# Nanobody replacements against a bacterial STAS domain protein

Target, a bacterial STAS domain-containing protein: MQIVKIKQDMDAAAMASMKSEFEVLAASPKGIRLDLEKVEFIDSSGVGGIVFLFKRLRERSLDLSLINVDGQPLRLMQELRLGFLIKDIGGDLA

Starting nanobody (VHH): EVQLLESGGGLVQPGGSLRLSCAASGRTSSIRNLAWFRQAPGKERELVSEITRSGRTNYADSVKGRFTISRDNSKNTLYLQMNSLKPEDTAVYYCNALAIIGGDIVEYWGQGTLVTVSS

Co-folded model of the target and the binder:
């Protein structure tokens, strides 16, 4: 499992700047976990990048997961029914 | 299993103020977003404001500068301070939560509280 921290919001400009990086991640020999702690906004370009990575890893029997998702990105993921990608590392209090 | 209970709605004159409360109970540690939505008669439900676990806030353009969202974590309570109220703010206001439970995003709604802005 390789953890990758996204350091900026995920809009069209950001995704264009990260295109080569996402192509490298899609070819990873390991499953990928994206840390979205610093991502306060994501649009359709950002979602497209996530779906692209998910599909490319899935073709090679590898997983994509997301951590530290909240705010607008979380609400968009819920609306698009992409919650299955999210891993909750906080957990319940007994 | 999160329960949300709103209070504080009522009748107020234009230019007045109201403070809405939403008490959250149950698995509140799983909540990542708390939000206020509203629905006026004949309109679609719309997001009014949202606050994250870390305290980041977002507001609809129509309420910026007039409404303030906040939370009190010790009481598991979400607030909406509504100032400079206008007739177009008339709606049922709903408390909303997004939680991560069992590896999925689960959305919870309160029953709503009516706000009427009228002379």
């Amino acid at each position: 499992m390789q953890i990758v921290k996204i350091k900026q919001d995920m809009d069209a400009a950001a995704m264009a700047s990260m295109k080569s990086e996402f192509e490298v991640l899609a070819a990873s020999p390991k499953g990928i976990r994206l840390d979205l702690e610093k991502v306060e906004f994501i649009d359709s370009s950002g979602v497209g990048g996530i779906v692209f990575l998910f599909k490319r890893l899935r073709e090679r029997s590898l997983d994509l997961s997301l951590i530290n998702v909240d705010g607008q990105p979380l609400r968009l993921m819920q609306e698009l029914r992409l919650g299955f990608l999210i891993k909750d590392i906080g957990g319940d209090l007994a | 299993e999160v329960q949300l209970l709103e209070s504080g709605g009522g009748l107020v004159q234009p230019g007045g103020s109201l403070r809405l409360s939403c008490a959250a109970s149950g698995r509140t540690s799983s909540i990542r977003n708390l939000a206020w939505f509203r629905q006026a008669p004949g309109k679609e439900r719309e997001l009014v404001s949202e606050i994250t676990r870390s305290g980041r806030t977002n507001y609809a353009d129509s309420v910026k500068g007039r409404f303030t969202i906040s939370r009190d974590n010790s009481k598991n309570t979400l607030y909406l301070q509504m100032n400079s109220l206008k007739p177009e703010d008339t709606a049922v206001y709903y408390c909303n939560a997004l939680a991560i439970i069992g590896g999925d995003i689960v959305e919870y709604w309160g029953q709503g509280t009516l706000v009427t802005v009228s002379s």

The site comprised a helical patch of the target, including L74, R75, M77, Q78, G83 and F84, and loop residues including E40, D70, G71, I86 and D88. The nanobody's CDR3 lay along the helical patch, CDR2 faced the acidic E40 and D70, and CDR1 reached G71, L74 and D88.

All structures and binding outcomes here came from computational prediction, not from measurement. Numbering is sequential along each chain, with no antibody scheme applied. Every replacement was in the nanobody, and each trial was compared with the working design, the best found up to that point.

## 1. Positions 96 and 107

Replacing N with Y at position 96 and E with K at position 107, both in CDR3, was predicted to weaken binding. N96 had hydrogen bonded to the target's R75, and E107 had formed a salt bridge with it. Y96 found no stable partner, K107 rested against the target's Q78, and framework residue F37 also lost touch with R75. Stripping partners from that arginine while adding a positive charge nearby may explain the loss.

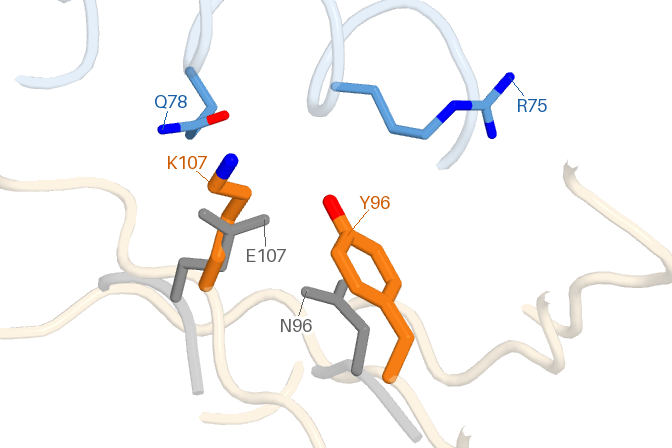
N96Y and E107K near target R75 and Q78, with old side chains in gray, new ones in orange and target residues in blue. Here and below, any dashes link polar atoms that lie close in one sampled model; a bond that most other predictions lack is treated as absent in the text.

## 2. Positions 56 and 96

R to N at position 56 in CDR2, together with N to E at position 96, gave a large predicted loss. R56 had formed salt bridges with the target's E40 and D70, whereas the shorter, neutral asparagine only hydrogen bonded to E40. E96 paired with the target's R75, but E107 stopped doing so. The design thus seems to have given up charge pairing in one place and merely swapped it in another.

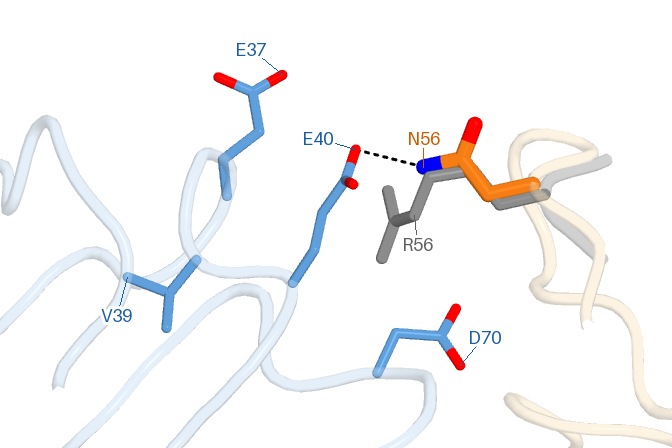
R56N with target E37, V39, E40 and D70.

## 3. Positions 100 and 107

I to L at position 100 and E to Q at position 107, both in CDR3, were predicted to boost binding. I100 had touched the target's D88, and leucine, which branches farther from the backbone, also reached the hydrophobic I86. Q107 only grazed the target's R75 and Q78, so the old salt bridge was dispensable in this combination. Either replacement could have supplied the gain, and both entered the working design.

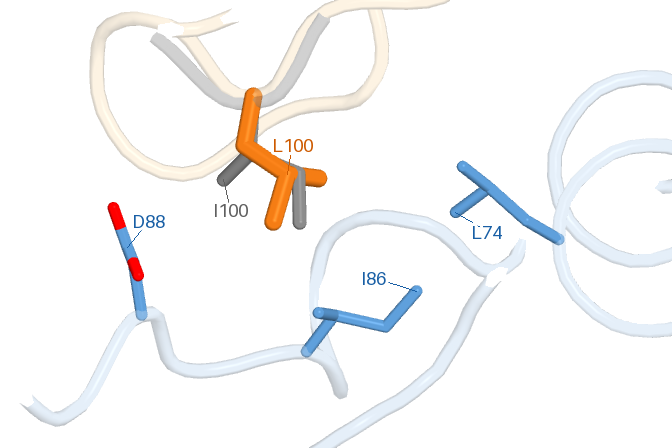
I100L with target L74, I86 and D88.

## 4. Positions 56 and 98

With R to Y at position 56 and L to P at position 98, binding was predicted to diminish sharply. The variant could not be placed reliably on the target, so only the old contacts offer clues. Tyrosine could not match the charge of R56 beside the target's E40 and D70. L98 in CDR3 had lain against the target's L74, R75 and Q78, and proline would shorten that reach and constrain the backbone.

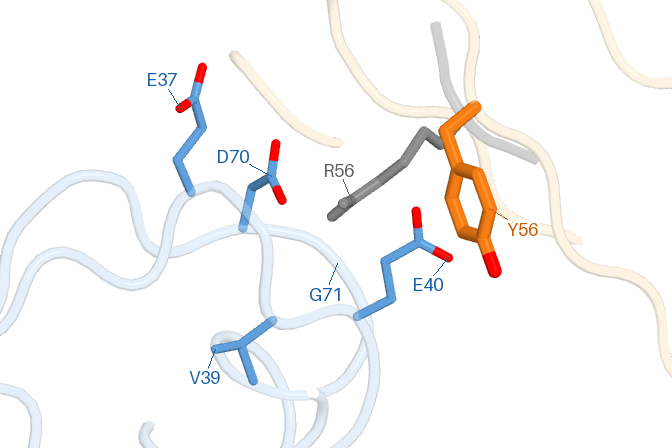
R56Y laid onto the earlier design's pose, with target E37, V39, E40, D70 and G71.

## 5. Positions 32 and 56

R to K at position 32 in CDR1, plus R to N at position 56, produced a predicted loss. Lysine preserved both the contact with the target's L74 and the salt bridge to D88. N56 gave up the salt bridges to the target's E40 and D70 and scarcely reached E40. That makes position 56 the likelier cause, although it was not changed alone.

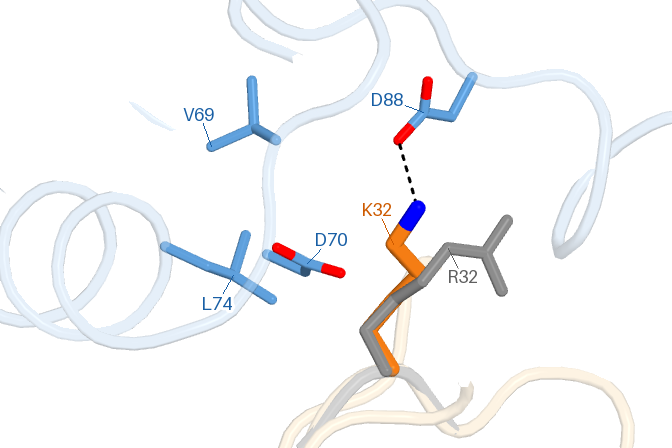
R32K with target V69, D70, L74 and D88.

## 6. Positions 50 and 105

E to Q at position 50 in CDR2 and I to L at position 105 in CDR3 were predicted to weaken binding greatly. The salt bridge from E50 to the target's R75 became a neutral hydrogen bond. I105 had nestled among the target's L74, M77, Q78, G83 and I86, but leucine missed M77 and I86. The nanobody's N33 also shifted from the target's G71 to R75. Poorer charge pairing and a looser fit could both have contributed.

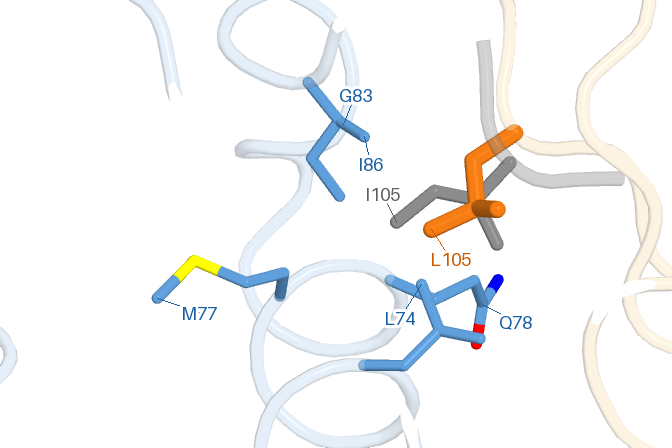
I105L with target L74, M77, Q78, G83 and I86.

## 7. Positions 52 and 98

T to H at position 52 in CDR2, with L to F at position 98, led to a large predicted loss. No dependable binding arrangement emerged. T52 had sat against the target's D70, and L98 against L74, R75 and Q78. Both replacements introduced bulkier rings, and either might have crowded the interface.

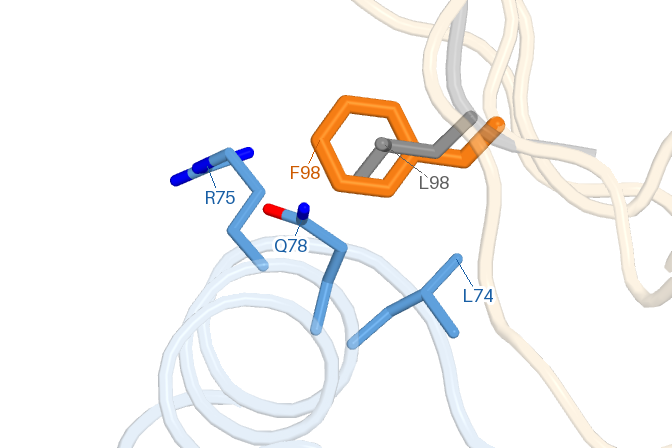
L98F with target L74, R75 and Q78.

## 8. Position 105

I to W at position 105 was predicted to diminish binding severely, and the resulting complex was too uncertain to interpret. Tryptophan was probably too large for the space isoleucine had filled between the target's L74, M77, Q78, G83 and I86. Hydrophobicity alone did not appear to be enough there.

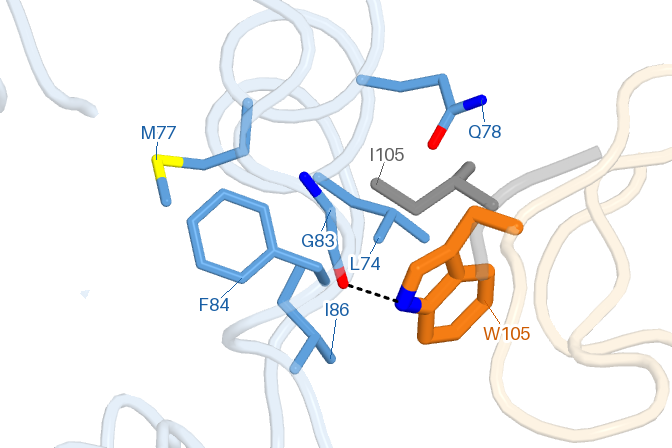
I105W with target L74, M77, Q78, G83, F84 and I86.

## 9. Position 32

R to F at position 32 brought a large predicted loss. Phenylalanine still touched the target's L74 but could not form the salt bridge to D88. A new backbone hydrogen bond between the nanobody's G103 and the target's F84 did not compensate. A rigid, nonpolar ring may suit this acidic edge less well than a flexible, charged chain.

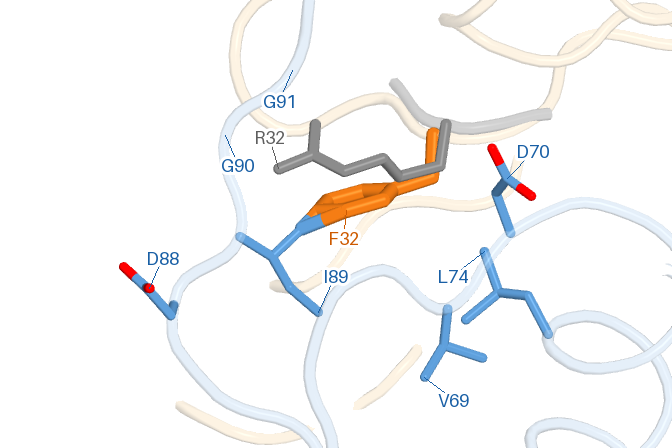
R32F with target V69, D70, L74, D88, I89, G90 and G91.

## 10. Positions 33 and 103

N to L at position 33 in CDR1 and G to D at position 103 in CDR3 were predicted to strengthen binding. Leucine stayed against the target's G71 but dropped asparagine's hydrogen bond to its backbone. G103 had only skimmed the target's G83 and F84, whereas D103 leaned on F84 and made a backbone-to-backbone hydrogen bond with it. A better-seated CDR3 may have helped, though the two effects were not separated.

The salt bridge from R32 to the target's D88 disappeared here, so its absence alone may not explain trial 9. Both replacements were carried forward.

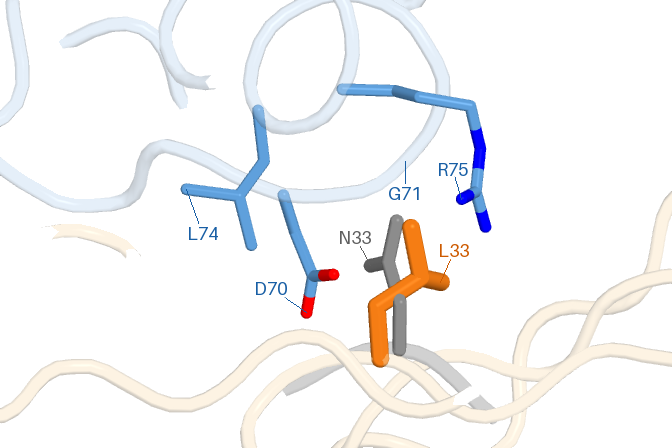
N33L with target D70, G71, L74 and R75.

## 11. Position 50

E to Y at position 50 was predicted to weaken binding greatly. The nanobody's placement became uncertain. Tyrosine removed the negative charge that had paired with the target's R75 and added considerable bulk, and either effect could have mattered.

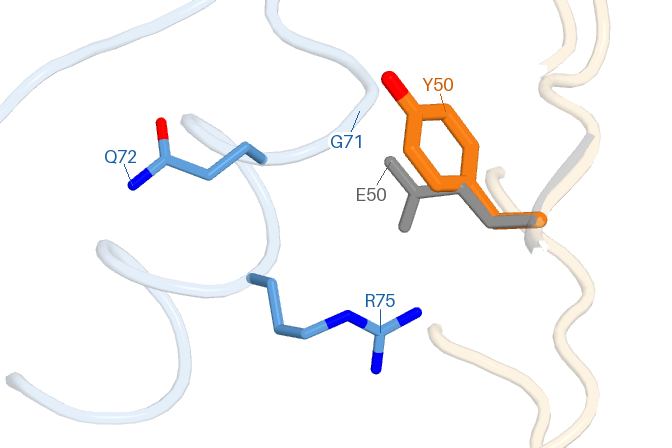
E50Y laid onto the earlier design's pose, with target G71, Q72 and R75.

## 12. Positions 98 and 105

For L to V at position 98 combined with I to M at position 105, the predicted loss was large, and no trustworthy complex was obtained. The original side chains had jointly covered the target's L74 and Q78. Valine is shorter than leucine and methionine is more flexible than isoleucine, so this patch may depend on exact shape.

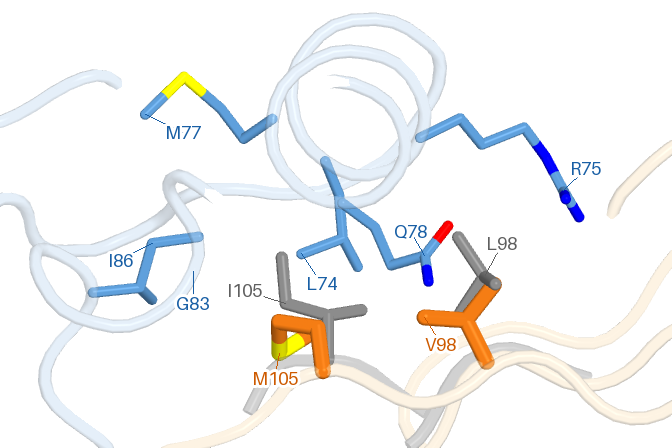
L98V and I105M with target L74, R75, M77, Q78, G83 and I86.

## 13. Position 53

R to Y at position 53 in CDR2 gave a predicted gain. Both residues made the same backbone hydrogen bond to the target's D70, and tyrosine added no contact of its own. The salt bridge from R32 to the target's D88 returned, but the contacts do not show why. Y53 joined the working design.

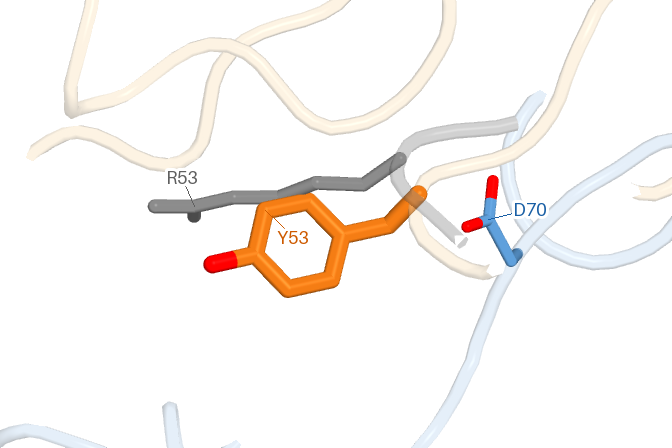
R53Y with target D70.

## 14. Positions 33 and 54

L to Y at position 33 and S to P at position 54 in CDR2 were predicted to diminish binding sharply. Y33 kept leucine's contacts with the target's G71 and R75 and added a hydrogen bond to R75. Like serine, P54 hardly met the target's D70. However, Y53 lost its bond to D70, F37 left the target's R75, and R56 no longer lay against the target's E40. The larger ring or the rigid proline may have displaced these neighbors.

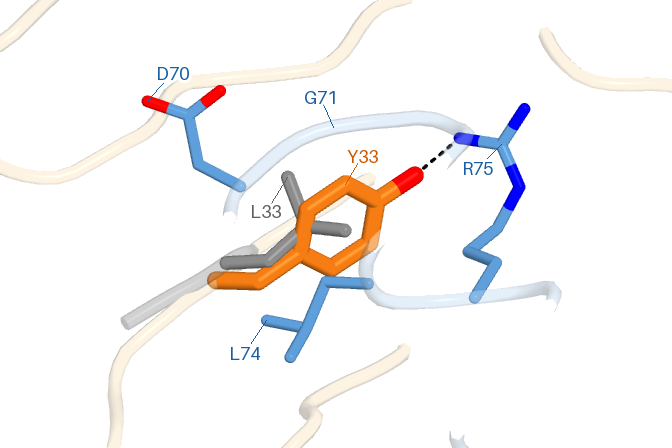
L33Y with target D70, G71, L74 and R75.

## 15. Position 50

E to Q at position 50, this time alone, caused a large predicted loss. The complex could not be modelled with confidence. Glutamine is nearly the same size as glutamate, which points to the charge, and its salt bridge with the target's R75, as the essential feature. That reading also fits trials 6 and 11.

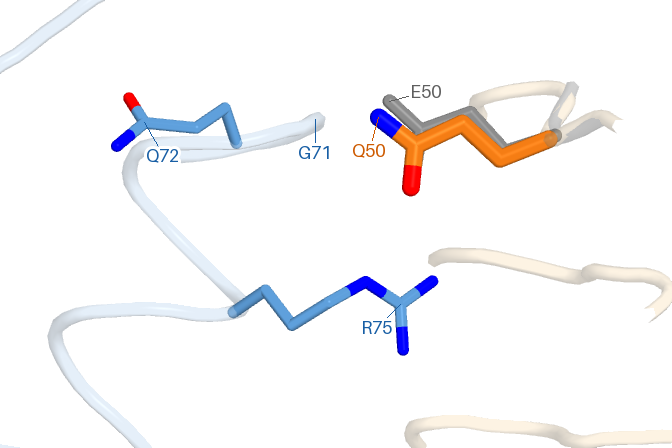
E50Q laid onto the earlier design's pose, with target G71, Q72 and R75.

## 16. Positions 52 and 103

T to N at position 52 and D to Y at position 103 were predicted to weaken binding substantially. N52 stayed against the target's D70 and added a hydrogen bond to it, while Y53 lost its own. Y103 retained aspartate's backbone bond and contact with the target's F84. So small a change in contacts does not readily explain so large a loss.

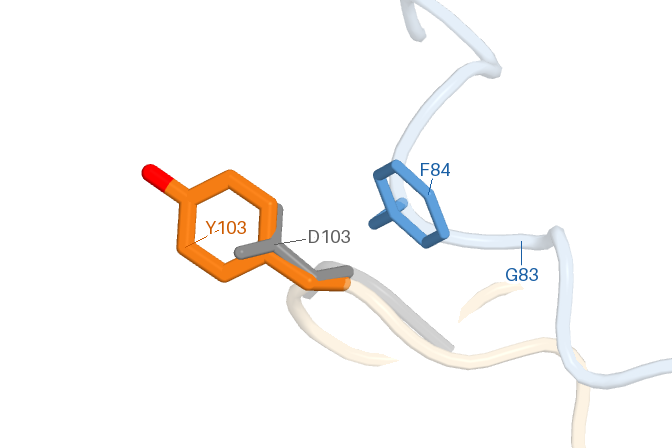
D103Y with target G83 and F84.

## The final design

The best design came from trial 13 and carried N33L, R53Y, I100L, G103D and E107Q. It had a confidently modelled interface and a large predicted gain over the start.

Final sequence: EVQLLESGGGLVQPGGSLRLSCAASGRTSSIRLLAWFRQAPGKERELVSEITYSGRTNYADSVKGRFTISRDNSKNTLYLQMNSLKPEDTAVYYCNALALIGDDIVQYWGQGTLVTVSS

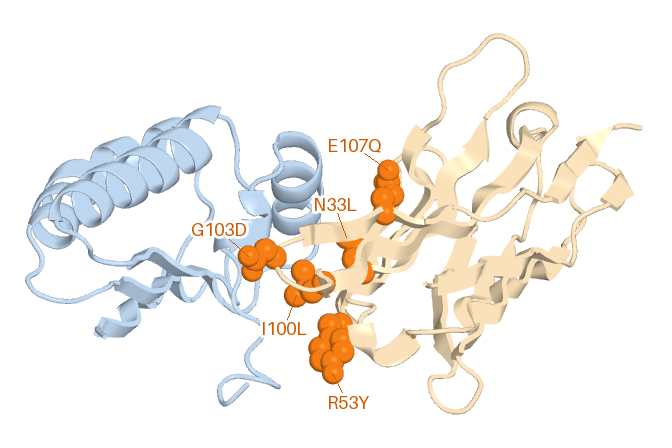
The final complex, with the target in pale blue, the nanobody in pale orange and side chains that differ from the start as orange spheres.

## What this target wants

The predictions favored a negative charge at nanobody position 50 to meet the target's R75, with F37 and N96 alongside. They favored arginine at position 32 near the target's D88 and, less directly, at position 56 near its E40.

On the target's helical patch, they favored the branched aliphatic shapes of L98 and I105. Tyrosine was preferred to arginine at position 53, while L33, L100, D103 and Q107 were supported only as parts of paired replacements.

The clearest things to avoid were neutralizing position 50 and putting a large ring at position 32 or 105. Every design that altered position 52, 56, 96 or 98 also showed a predicted loss, though always with a second replacement present. An added hydrogen bond was no guarantee of a predicted gain, especially when neighboring contacts gave way.